# Side-chain swaps in an antibody against yeast Cx9C motif-containing protein 4

The starting design was an antibody Fv set against a mostly helical face of mitochondrial Cx9C motif-containing protein 4 from Saccharomyces cerevisiae. All structures and outcomes here were computed, and none was measured in an experiment.

Target: MSNPCQKEACAIQDCLLSHQYDDAKCAKVIDQLYICCSKFYNDNGKDSRSPCCPLPSLLELKMKQRKLTPGDS

Starting design: VH: QVQLVQSGAEVKKPGSSVKVSCKASGYTSIYVVYSWVRQAPGQGLEWMGRIILLINITNYAQKFQGRVTITADKSTSTAYMELSSLRSEDTAVYYCARIDFYTSLSDLREYWGQGTTVTVSS VL: QSVLTQPPSASGTPGQRVTISCSGSSSKIEKRSINWYQQLPGTAPKLLIYDNSNRLRGVPDRFSGSKSGTSASLAISGLQSEDEADYYCAAIDVSLKTDVFGGGIKLTVL

Predicted structure:
Amino acid sequence: MSNPCQKEACAIQDCLLSHQYDDAKCAKVIDQLYICCSKFYNDNGKDSRSPCCPLPSLLELKMKQRKLTPGDS
Amino acid sequence: QVQLVQSGAEVKKPGSSVKVSCKASGYTSIYVVYSWVRQAPGQGLEWMGRIILLINITNYAQKFQGRVTITADKSTSTAYMELSSLRSEDTAVYYCARIDFYTSLSDLREYWGQGTTVTVSS
Amino acid sequence: QSVLTQPPSASGTPGQRVTISCSGSSSKIEKRSINWYQQLPGTAPKLLIYDNSNRLRGVPDRFSGSKSGTSASLAISGLQSEDEADYYCAAIDVSLKTDVFGGGIKLTVL
Repeated sequence: MSNPCQKEACAIQDCLLSHQYDDAKCAKVIDQLYICCSKFYNDNGKDSRSPCCPLPSLLELKMKQRKLTPGDS
Repeated sequence: QVQLVQSGAEVKKPGSSVKVSCKASGYTSIYVVYSWVRQAPGQGLEWMGRIILLINITNYAQKFQGRVTITADKSTSTAYMELSSLRSEDTAVYYCARIDFYTSLSDLREYWGQGTTVTVSS
Repeated sequence: QSVLTQPPSASGTPGQRVTISCSGSSSKIEKRSINWYQQLPGTAPKLLIYDNSNRLRGVPDRFSGSKSGTSASLAISGLQSEDEADYYCAAIDVSLKTDVFGGGIKLTVL
């Protein structure tokens, strides 16, 4: 079963395992997950869910902290 | 600091299932990994699986694939491991461990629970 | 088979240096980061060394890790009685997405 943003989630897994959970080396792939999840919510509504995505309020906070542009704007 | 407290010891019959809980106290985060490791009496450590909370992905050791399920409840900061179709060789101490990977600028943190004894006997 | 091989036991005397080994194939040791765990009797394991040689905060500097070829080593200098424990090497198999522990080695301090 393929969840929304599962490709981005798998990329994070591969990066974390390859770098002994050093998330600083995985910042770019983590940002790609946030961008994907933002597009998912924009396309499907904020009541939609993917297991690979933070809830909309936490996603907005993390994207603001990372200075990221929403994925479909 | 994070402290992990596991559920109490269990005695089970062959063929049944066990579900062990692991409750974290301290700060909450989505940048955590919960792992489950068991140790049979007089034996070494055996990795069973993990859950990466950020992405909600689980991985299981091949030996346990199909019998083990690892989950987490973010609202209660509790991880669970369920092992089904129990056999006598599943008698072991079951440990949970938590790795916090976004803590203080790449400072790896790993916490362990006290262990839960599961005894499988007929 | 993702087995990391350790001798079953080792011993040393207080004040001396002991080296604990972990061996395997090139794909299991040489190309992977090796972690080291200490398990004191009756307690949960504790991570000492990650990524071959990096000590966790609070681990005494008399513990050191190294890797050469198909072998990884944990060295303990200035051996103390409280170092008597089981020691495990461990690695992440990134292709299988699993962890593996070595069989463990019981260190006795005489």

With each chain numbered sequentially, heavy-chain CDR-H2 lay along target Ala9 to Gln13, CDR-H1 reached target Tyr34 and Leu58, and CDR-H3 covered target Leu16 and Asp23. The light chain met target Leu17 and Gln20, and both chains converged on target Tyr21. Each candidate was built on the best so far, the working design, and replaced it only by ranking higher.

## Heavy-chain Asn56 to Ile, Asn59 to Ser, Ile99 to Gln and Ser106 to Leu

Asn56 had touched target Pro51, Asn59 had hydrogen-bonded to target Gln13, and Ile99 had rested on target Tyr21; Ser106 had no steady partner. The candidate ranked far lower. It could not be placed reliably, leaving the responsible swap unknown.

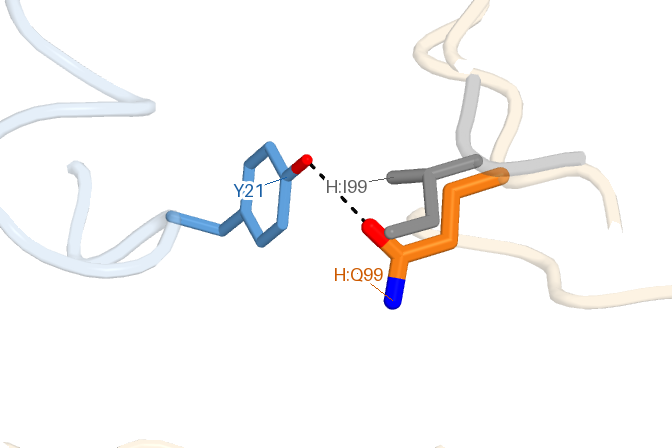
Heavy-chain Ile99 to Gln near target Tyr21, with the old side chain gray, the new orange and the target blue. These views use one predicted model apiece and draw its polar contacts as dashes; the text goes by what most predictions agree on, which may be fewer bonds.

## Heavy-chain Ser106 to Glu; light-chain Asn54 to Tyr

Neither original residue consistently touched the target. Predicted binding was weaker. The replacements made no steady contacts either, and although light-chain Lys97 lost its salt bridge to target Asp14, the cause remained unclear.

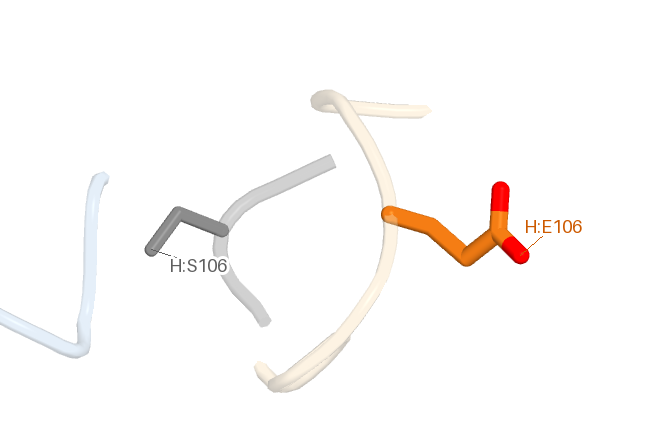
Heavy-chain Ser106 to Glu, with no target residue nearby.

## Heavy-chain Ile99 to Met; light-chain Ile92 to His

Both isoleucines had lain against target Tyr21, and Ile92 also met target Leu17. The pair was predicted to be very harmful. No dependable complex emerged, perhaps because the nonpolar packing around that tyrosine was disturbed.

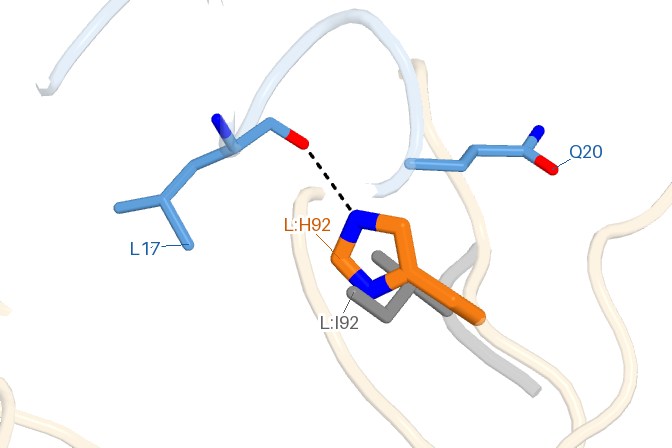
Light-chain Ile92 to His near target Leu17 and Gln20.

## Heavy-chain Asn59 to Gln

Asn59 had hydrogen-bonded to target Gln13. Lengthening it was expected to hurt greatly. Gln59 only grazed that partner, and light-chain contacts with target Gln20 disappeared. Glutamine carries the same amide one carbon farther out, so reach probably mattered here.

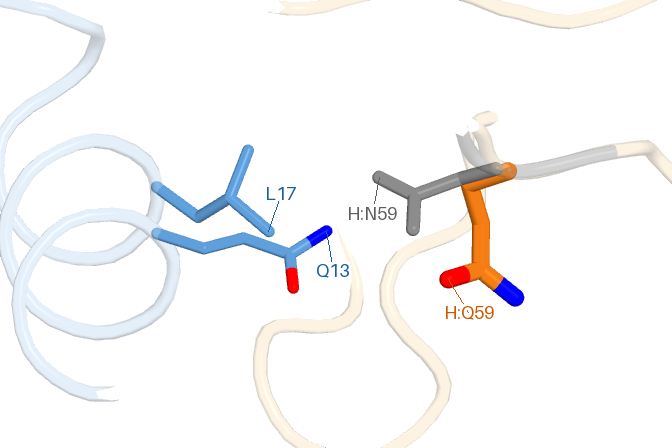
Heavy-chain Asn59 to Gln beside target Gln13 and Leu17.

## Light-chain Val94 to Thr and Lys97 to Ser

Both had touched target Leu17, while Lys97 also met target Gln13 and formed the salt bridge with target Asp14. The swaps were predicted to be harmless, but were not kept. Thr94 preserved its contact and Ser97 only brushed the target, suggesting that the salt bridge was dispensable.

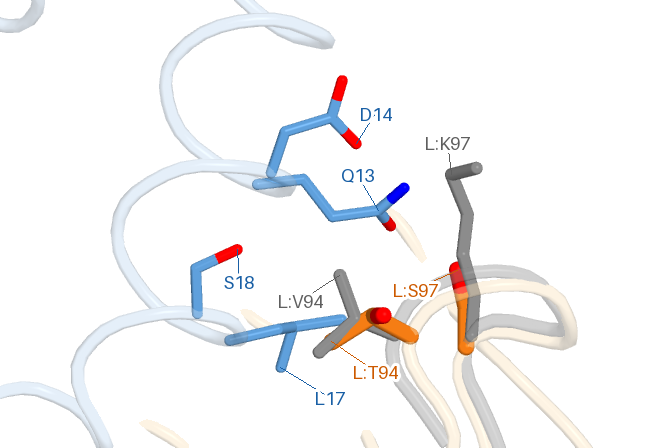
Light-chain Val94 to Thr and Lys97 to Ser near target Gln13, Asp14 and Leu17.

## Heavy-chain Leu54 to Lys

Leu54 had leaned on target Ile12. Predicted binding was much weaker. Lys54 instead met target Ile30 and hydrogen-bonded to target Tyr34, which lost its bond to heavy-chain Tyr31. A charge probably suited this largely nonpolar patch poorly.

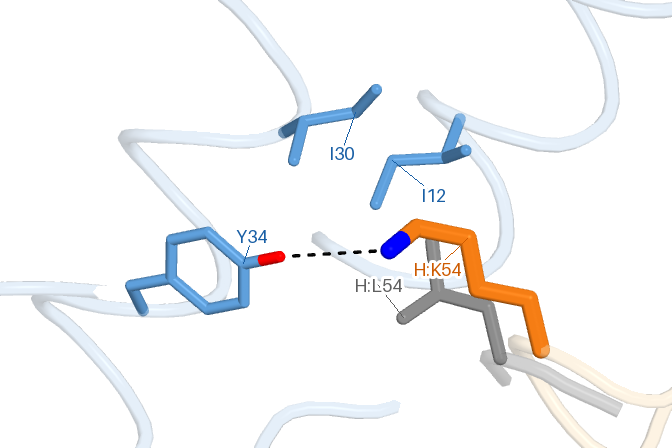
Heavy-chain Leu54 to Lys among target Ile12, Ile30 and Tyr34.

## Heavy-chain Ser106 to Glu

Ser106 had no regular target partner. This swap alone left the ranking essentially unchanged and was set aside. Glu106 also lacked steady contacts, so the earlier paired loss likely involved light-chain Asn54 to Tyr, alone or in combination.

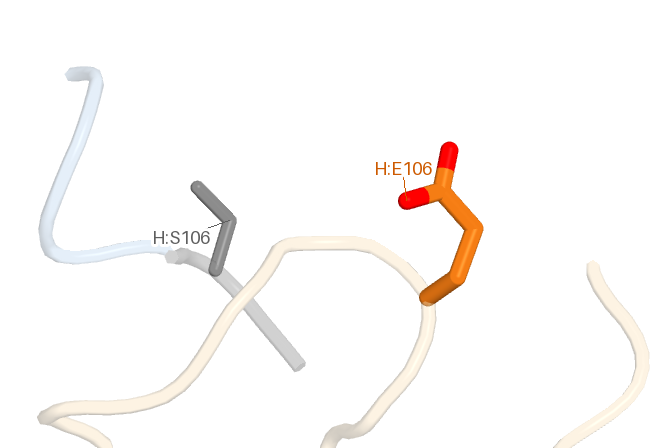
Heavy-chain Ser106 to Glu, with no target residue close enough to draw.

## Heavy-chain Ile52 to Gln, Ile55 to Gln and Asn56 to Phe; light-chain Ile92 to Met

The heavy-chain trio had covered target Ala9, Ile12, Gln13 and Pro51, and Ile92 target Leu17 and Tyr21. Together the swaps were predicted to diminish binding sharply. Placement became uncertain, possibly because polar amides replaced nonpolar packing along the helix.

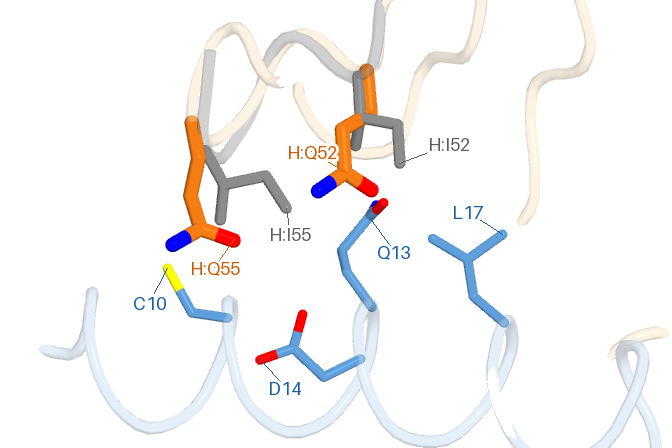
Heavy-chain Ile52 to Gln and Ile55 to Gln near target Cys10, Gln13 and Asp14.

## Heavy-chain Ile30 to Lys and Ile52 to Asn

These isoleucines had contacted target Leu58 and Gln13, respectively. The candidate ranked far below the working design and had no trustworthy pose. Losing two hydrophobic side chains was a plausible cause.

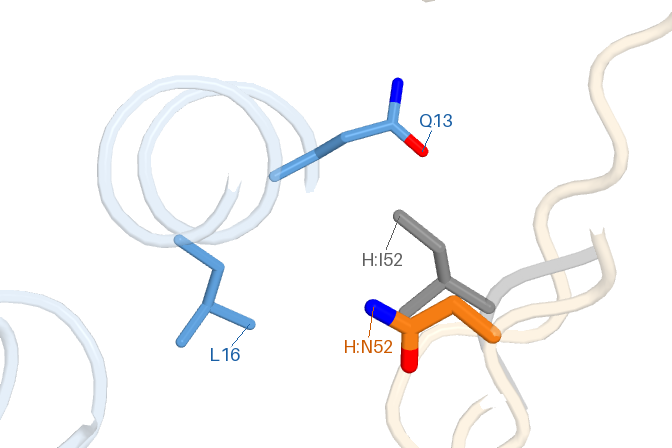
Heavy-chain Ile52 to Asn beside target Gln13 and Leu16.

## Heavy-chain Ile55 to Trp and Asn56 to Tyr; light-chain Ile92 to Trp and Lys97 to Ala

The heavy-chain pair had met target Ala9, Ile12, Gln13 and Pro51, and the light-chain pair target Gln13, Asp14, Leu17 and Tyr21. The set was expected to hurt severely. Its arrangement was unresolved; three new aromatic side chains may have crowded the interface.

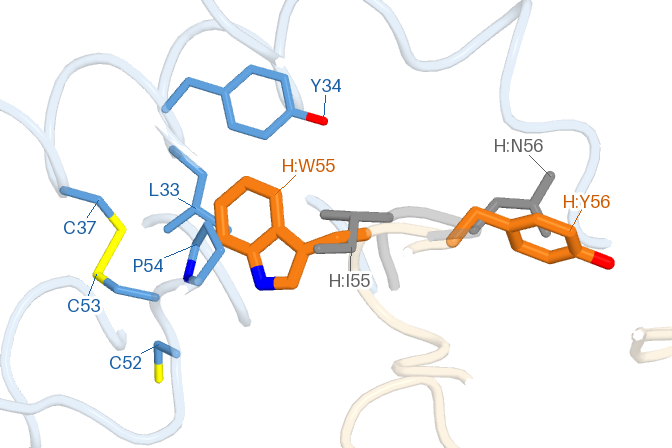
Heavy-chain Ile55 to Trp and Asn56 to Tyr near target Leu33, Tyr34 and Pro54.

## Heavy-chain Ile30 to Thr and Ile57 to Arg

Ile30 had touched target Leu58, and Ile57 target Ala9 and Cys10. Predicted binding was far weaker. Thr30 lost steady contact and Arg57 merely skimmed target Gln6, Cys10 and Gln13, suggesting that lost nonpolar packing was costly.

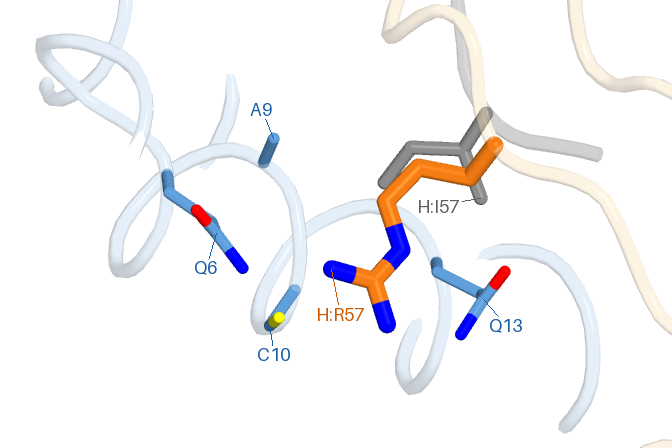
Heavy-chain Ile57 to Arg near target Gln6, Ala9, Cys10 and Gln13.

## Heavy-chain Ile99 to Arg, Asp100 to Pro and Ser106 to Asp; light-chain Ser53 to Asn

Only Ile99 had a steady partner, target Tyr21. The combination was predicted to be very harmful. No reliable pose remained, perhaps because arginine brought charge to a packing site or proline distorted CDR-H3.

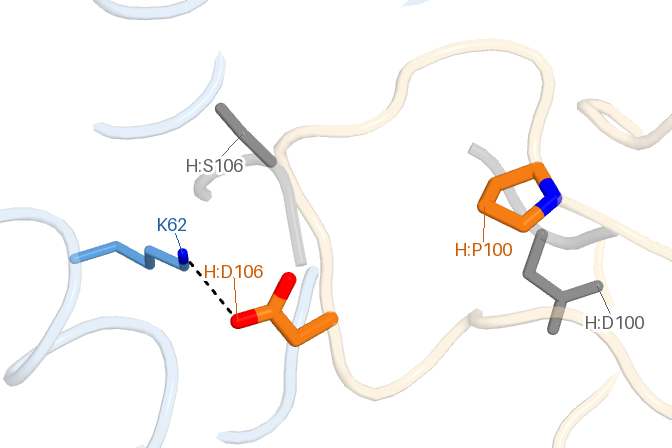
Heavy-chain Asp100 to Pro and Ser106 to Asp, with target Lys62.

## Heavy-chain Phe101 to Trp

Phe101 had sat against target Leu16 and Asp23. The swap was predicted to boost binding and entered the working design. Trp101 kept both contacts and added target Ile30, while heavy-chain Tyr102 gained a backbone hydrogen bond with target Tyr21. The larger indole ring probably covered this partly hydrophobic surface more fully.

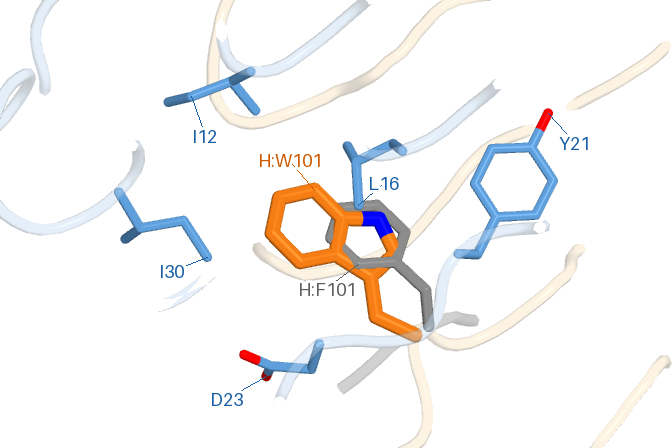
Heavy-chain Phe101 to Trp among target Leu16, Asp23 and Ile30.

## Heavy-chain Tyr31 to Lys, Tyr34 to Ile, Trp101 to Ile and Thr103 to Lys

Tyr31 had hydrogen-bonded to target Tyr34, Trp101 had covered target Leu16, Asp23 and Ile30, and Thr103 had touched target Asp23; heavy-chain Tyr34 had no steady partner. The candidate ranked lower. Lys31 formed a salt bridge with target Asp23, but this apparently failed to offset losses that included the tyrosine's hydrogen bond and the tryptophan's reach to target Ile30.

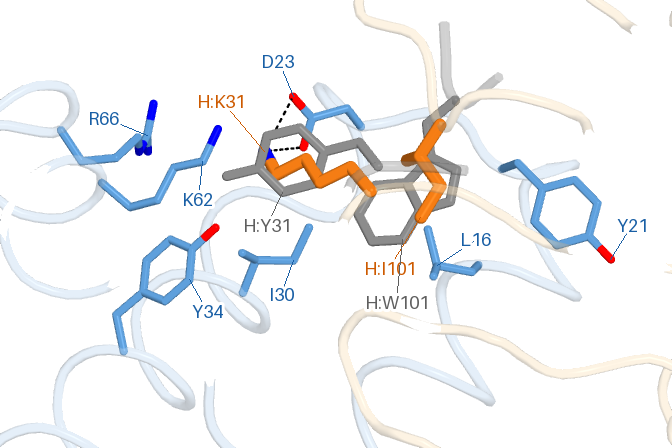
Heavy-chain Tyr31 to Lys and Trp101 to Ile near target Asp23, Ile30 and Tyr34.

## Heavy-chain Tyr31 to Trp, Val33 to Trp and Ile52 to His; light-chain Tyr50 to Leu

In order, these had contacted target Tyr34, Tyr21, Gln13 and Gln20, the two binder tyrosines through hydrogen bonds. The swaps were predicted to diminish binding greatly. The complex was uncertain, though crowding by the tryptophans was one possible reason.

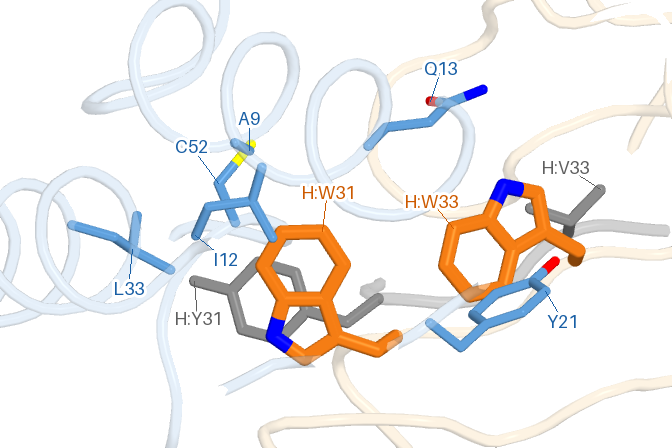
Heavy-chain Tyr31 to Trp and Val33 to Trp near target Ile12, Gln13 and Tyr21.

## Light-chain Lys28 to Asp and Ser33 to Ala

Ser33 had touched target Gln20, while Lys28 lacked a steady contact. This pair was expected to hurt. Ala33 retained the contact and Asp28 gained none, so the local interactions did not explain the decline.

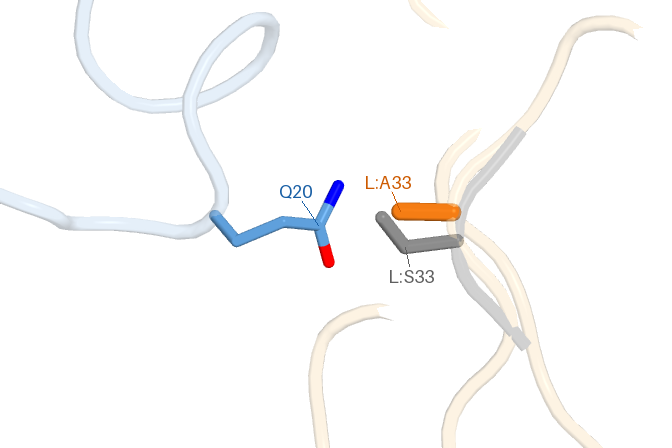
Light-chain Ser33 to Ala beside target Gln20.

## Heavy-chain Tyr102 to His and Leu108 to Val

Tyr102 had rested on target Tyr21 and Asp22 and shared backbone hydrogen bonds with target Tyr21 and Asp23; Leu108 had no steady partner. Ranking slightly higher, the candidate became the working design. His102 touched and hydrogen-bonded to target Asp23, while Val108 made no consistent contact. Histidine may have suited this acidic stretch, but neither swap was tried alone.

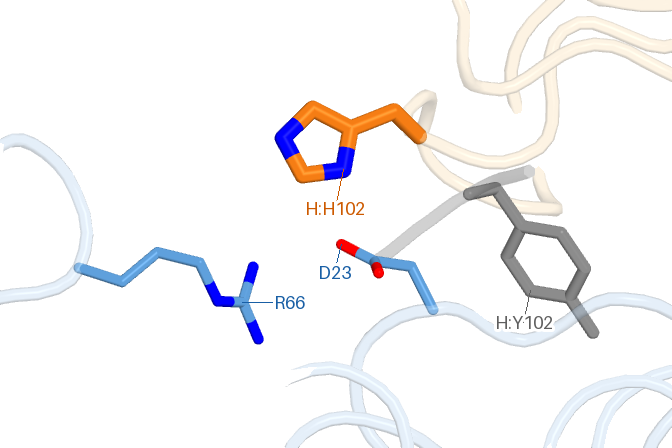
Heavy-chain Tyr102 to His near target Asp23 and Arg66.

## Heavy-chain Tyr31 to His and Ile99 to Leu; light-chain Ser33 to Ala and Asn54 to Tyr

Tyr31 had hydrogen-bonded to target Tyr34 and touched target Lys62. Ile99 had met target Tyr21, Ser33 target Gln20, and Asn54 nothing consistently. Predicted binding was stronger, and all four swaps were carried forward.

His31 hydrogen-bonded to both target Asp23 and Tyr34 and lay against target Ile30, while contacts at the other three positions were unchanged. Heavy-chain His102 traded its hydrogen bond to target Asp23 for bonds to the backbone of target Gln20 and Tyr21. The two ring nitrogens of His31 may have suited its two polar partners, although no swap was isolated. Both light-chain swaps had appeared in lower-ranking candidates and may simply have been passengers.

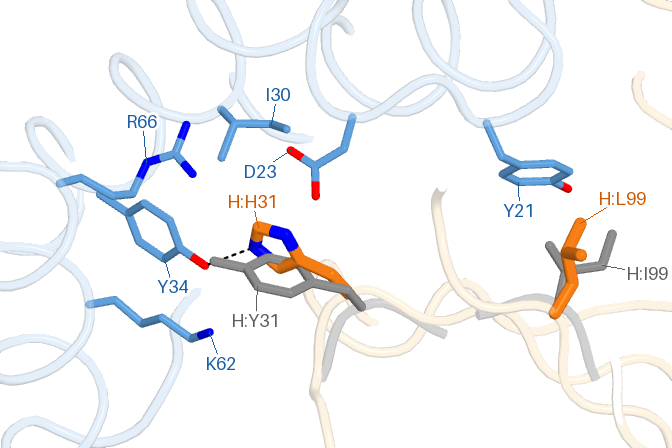
Heavy-chain Tyr31 to His and Ile99 to Leu near target Tyr21, Asp23, Ile30 and Tyr34.

## Heavy-chain Trp101 to Phe

Trp101 had by now spanned target Leu16, Tyr21, Asp23 and Ile30. The reversal ranked slightly lower, so tryptophan stayed. Phe101 kept all but target Ile30, again suggesting a benefit from the larger ring's reach.

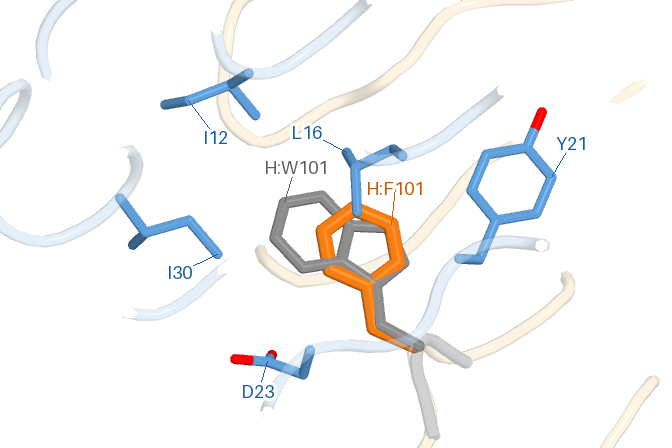
Heavy-chain Trp101 to Phe among target Leu16, Tyr21, Asp23 and Ile30.

## The final design and what the predictions favored

The best design carried heavy-chain His31, Leu99, Trp101, His102 and Val108 with light-chain Ala33 and Tyr54. It ranked far above the start and had a confidently predicted interface.

Final design: VH: QVQLVQSGAEVKKPGSSVKVSCKASGYTSIHVVYSWVRQAPGQGLEWMGRIILLINITNYAQKFQGRVTITADKSTSTAYMELSSLRSEDTAVYYCARLDWHTSLSDVREYWGQGTTVTVSS VL: QSVLTQPPSASGTPGQRVTISCSGSSSKIEKRAINWYQQLPGTAPKLLIYDNSYRLRGVPDRFSGSKSGTSASLAISGLQSEDEADYYCAAIDVSLKTDVFGGGIKLTVL

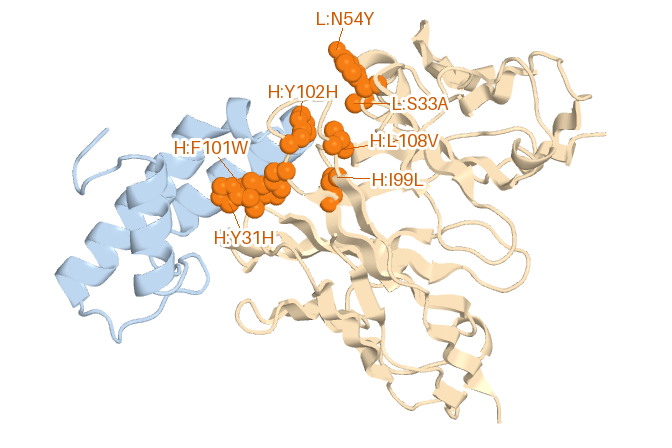
The final complex, with the target pale blue, the binder pale orange and side chains that differ from the start as orange spheres.

The predictions favored a large aromatic at heavy-chain 101, reaching from target Leu16 to Ile30; tryptophan there was the only gain traced to a single swap. They also favored aliphatic side chains at heavy-chain 99 and light-chain 92 around target Tyr21, and at heavy-chain 30, 52, 54, 55 and 57, though most of that evidence came from grouped swaps. Compact polar residues suited the hydrogen-bonding sites: heavy-chain Asn59 facing target Gln13 and, less certainly, histidines at heavy-chain 31 and 102 near target Asp23.

The clearest things to avoid were lysine at heavy-chain 54 and a longer amide at heavy-chain 59. Combinations that put charged, polar or bulky residues into the aliphatic positions also ranked poorly, whereas the salt bridge to target Asp14 appeared optional.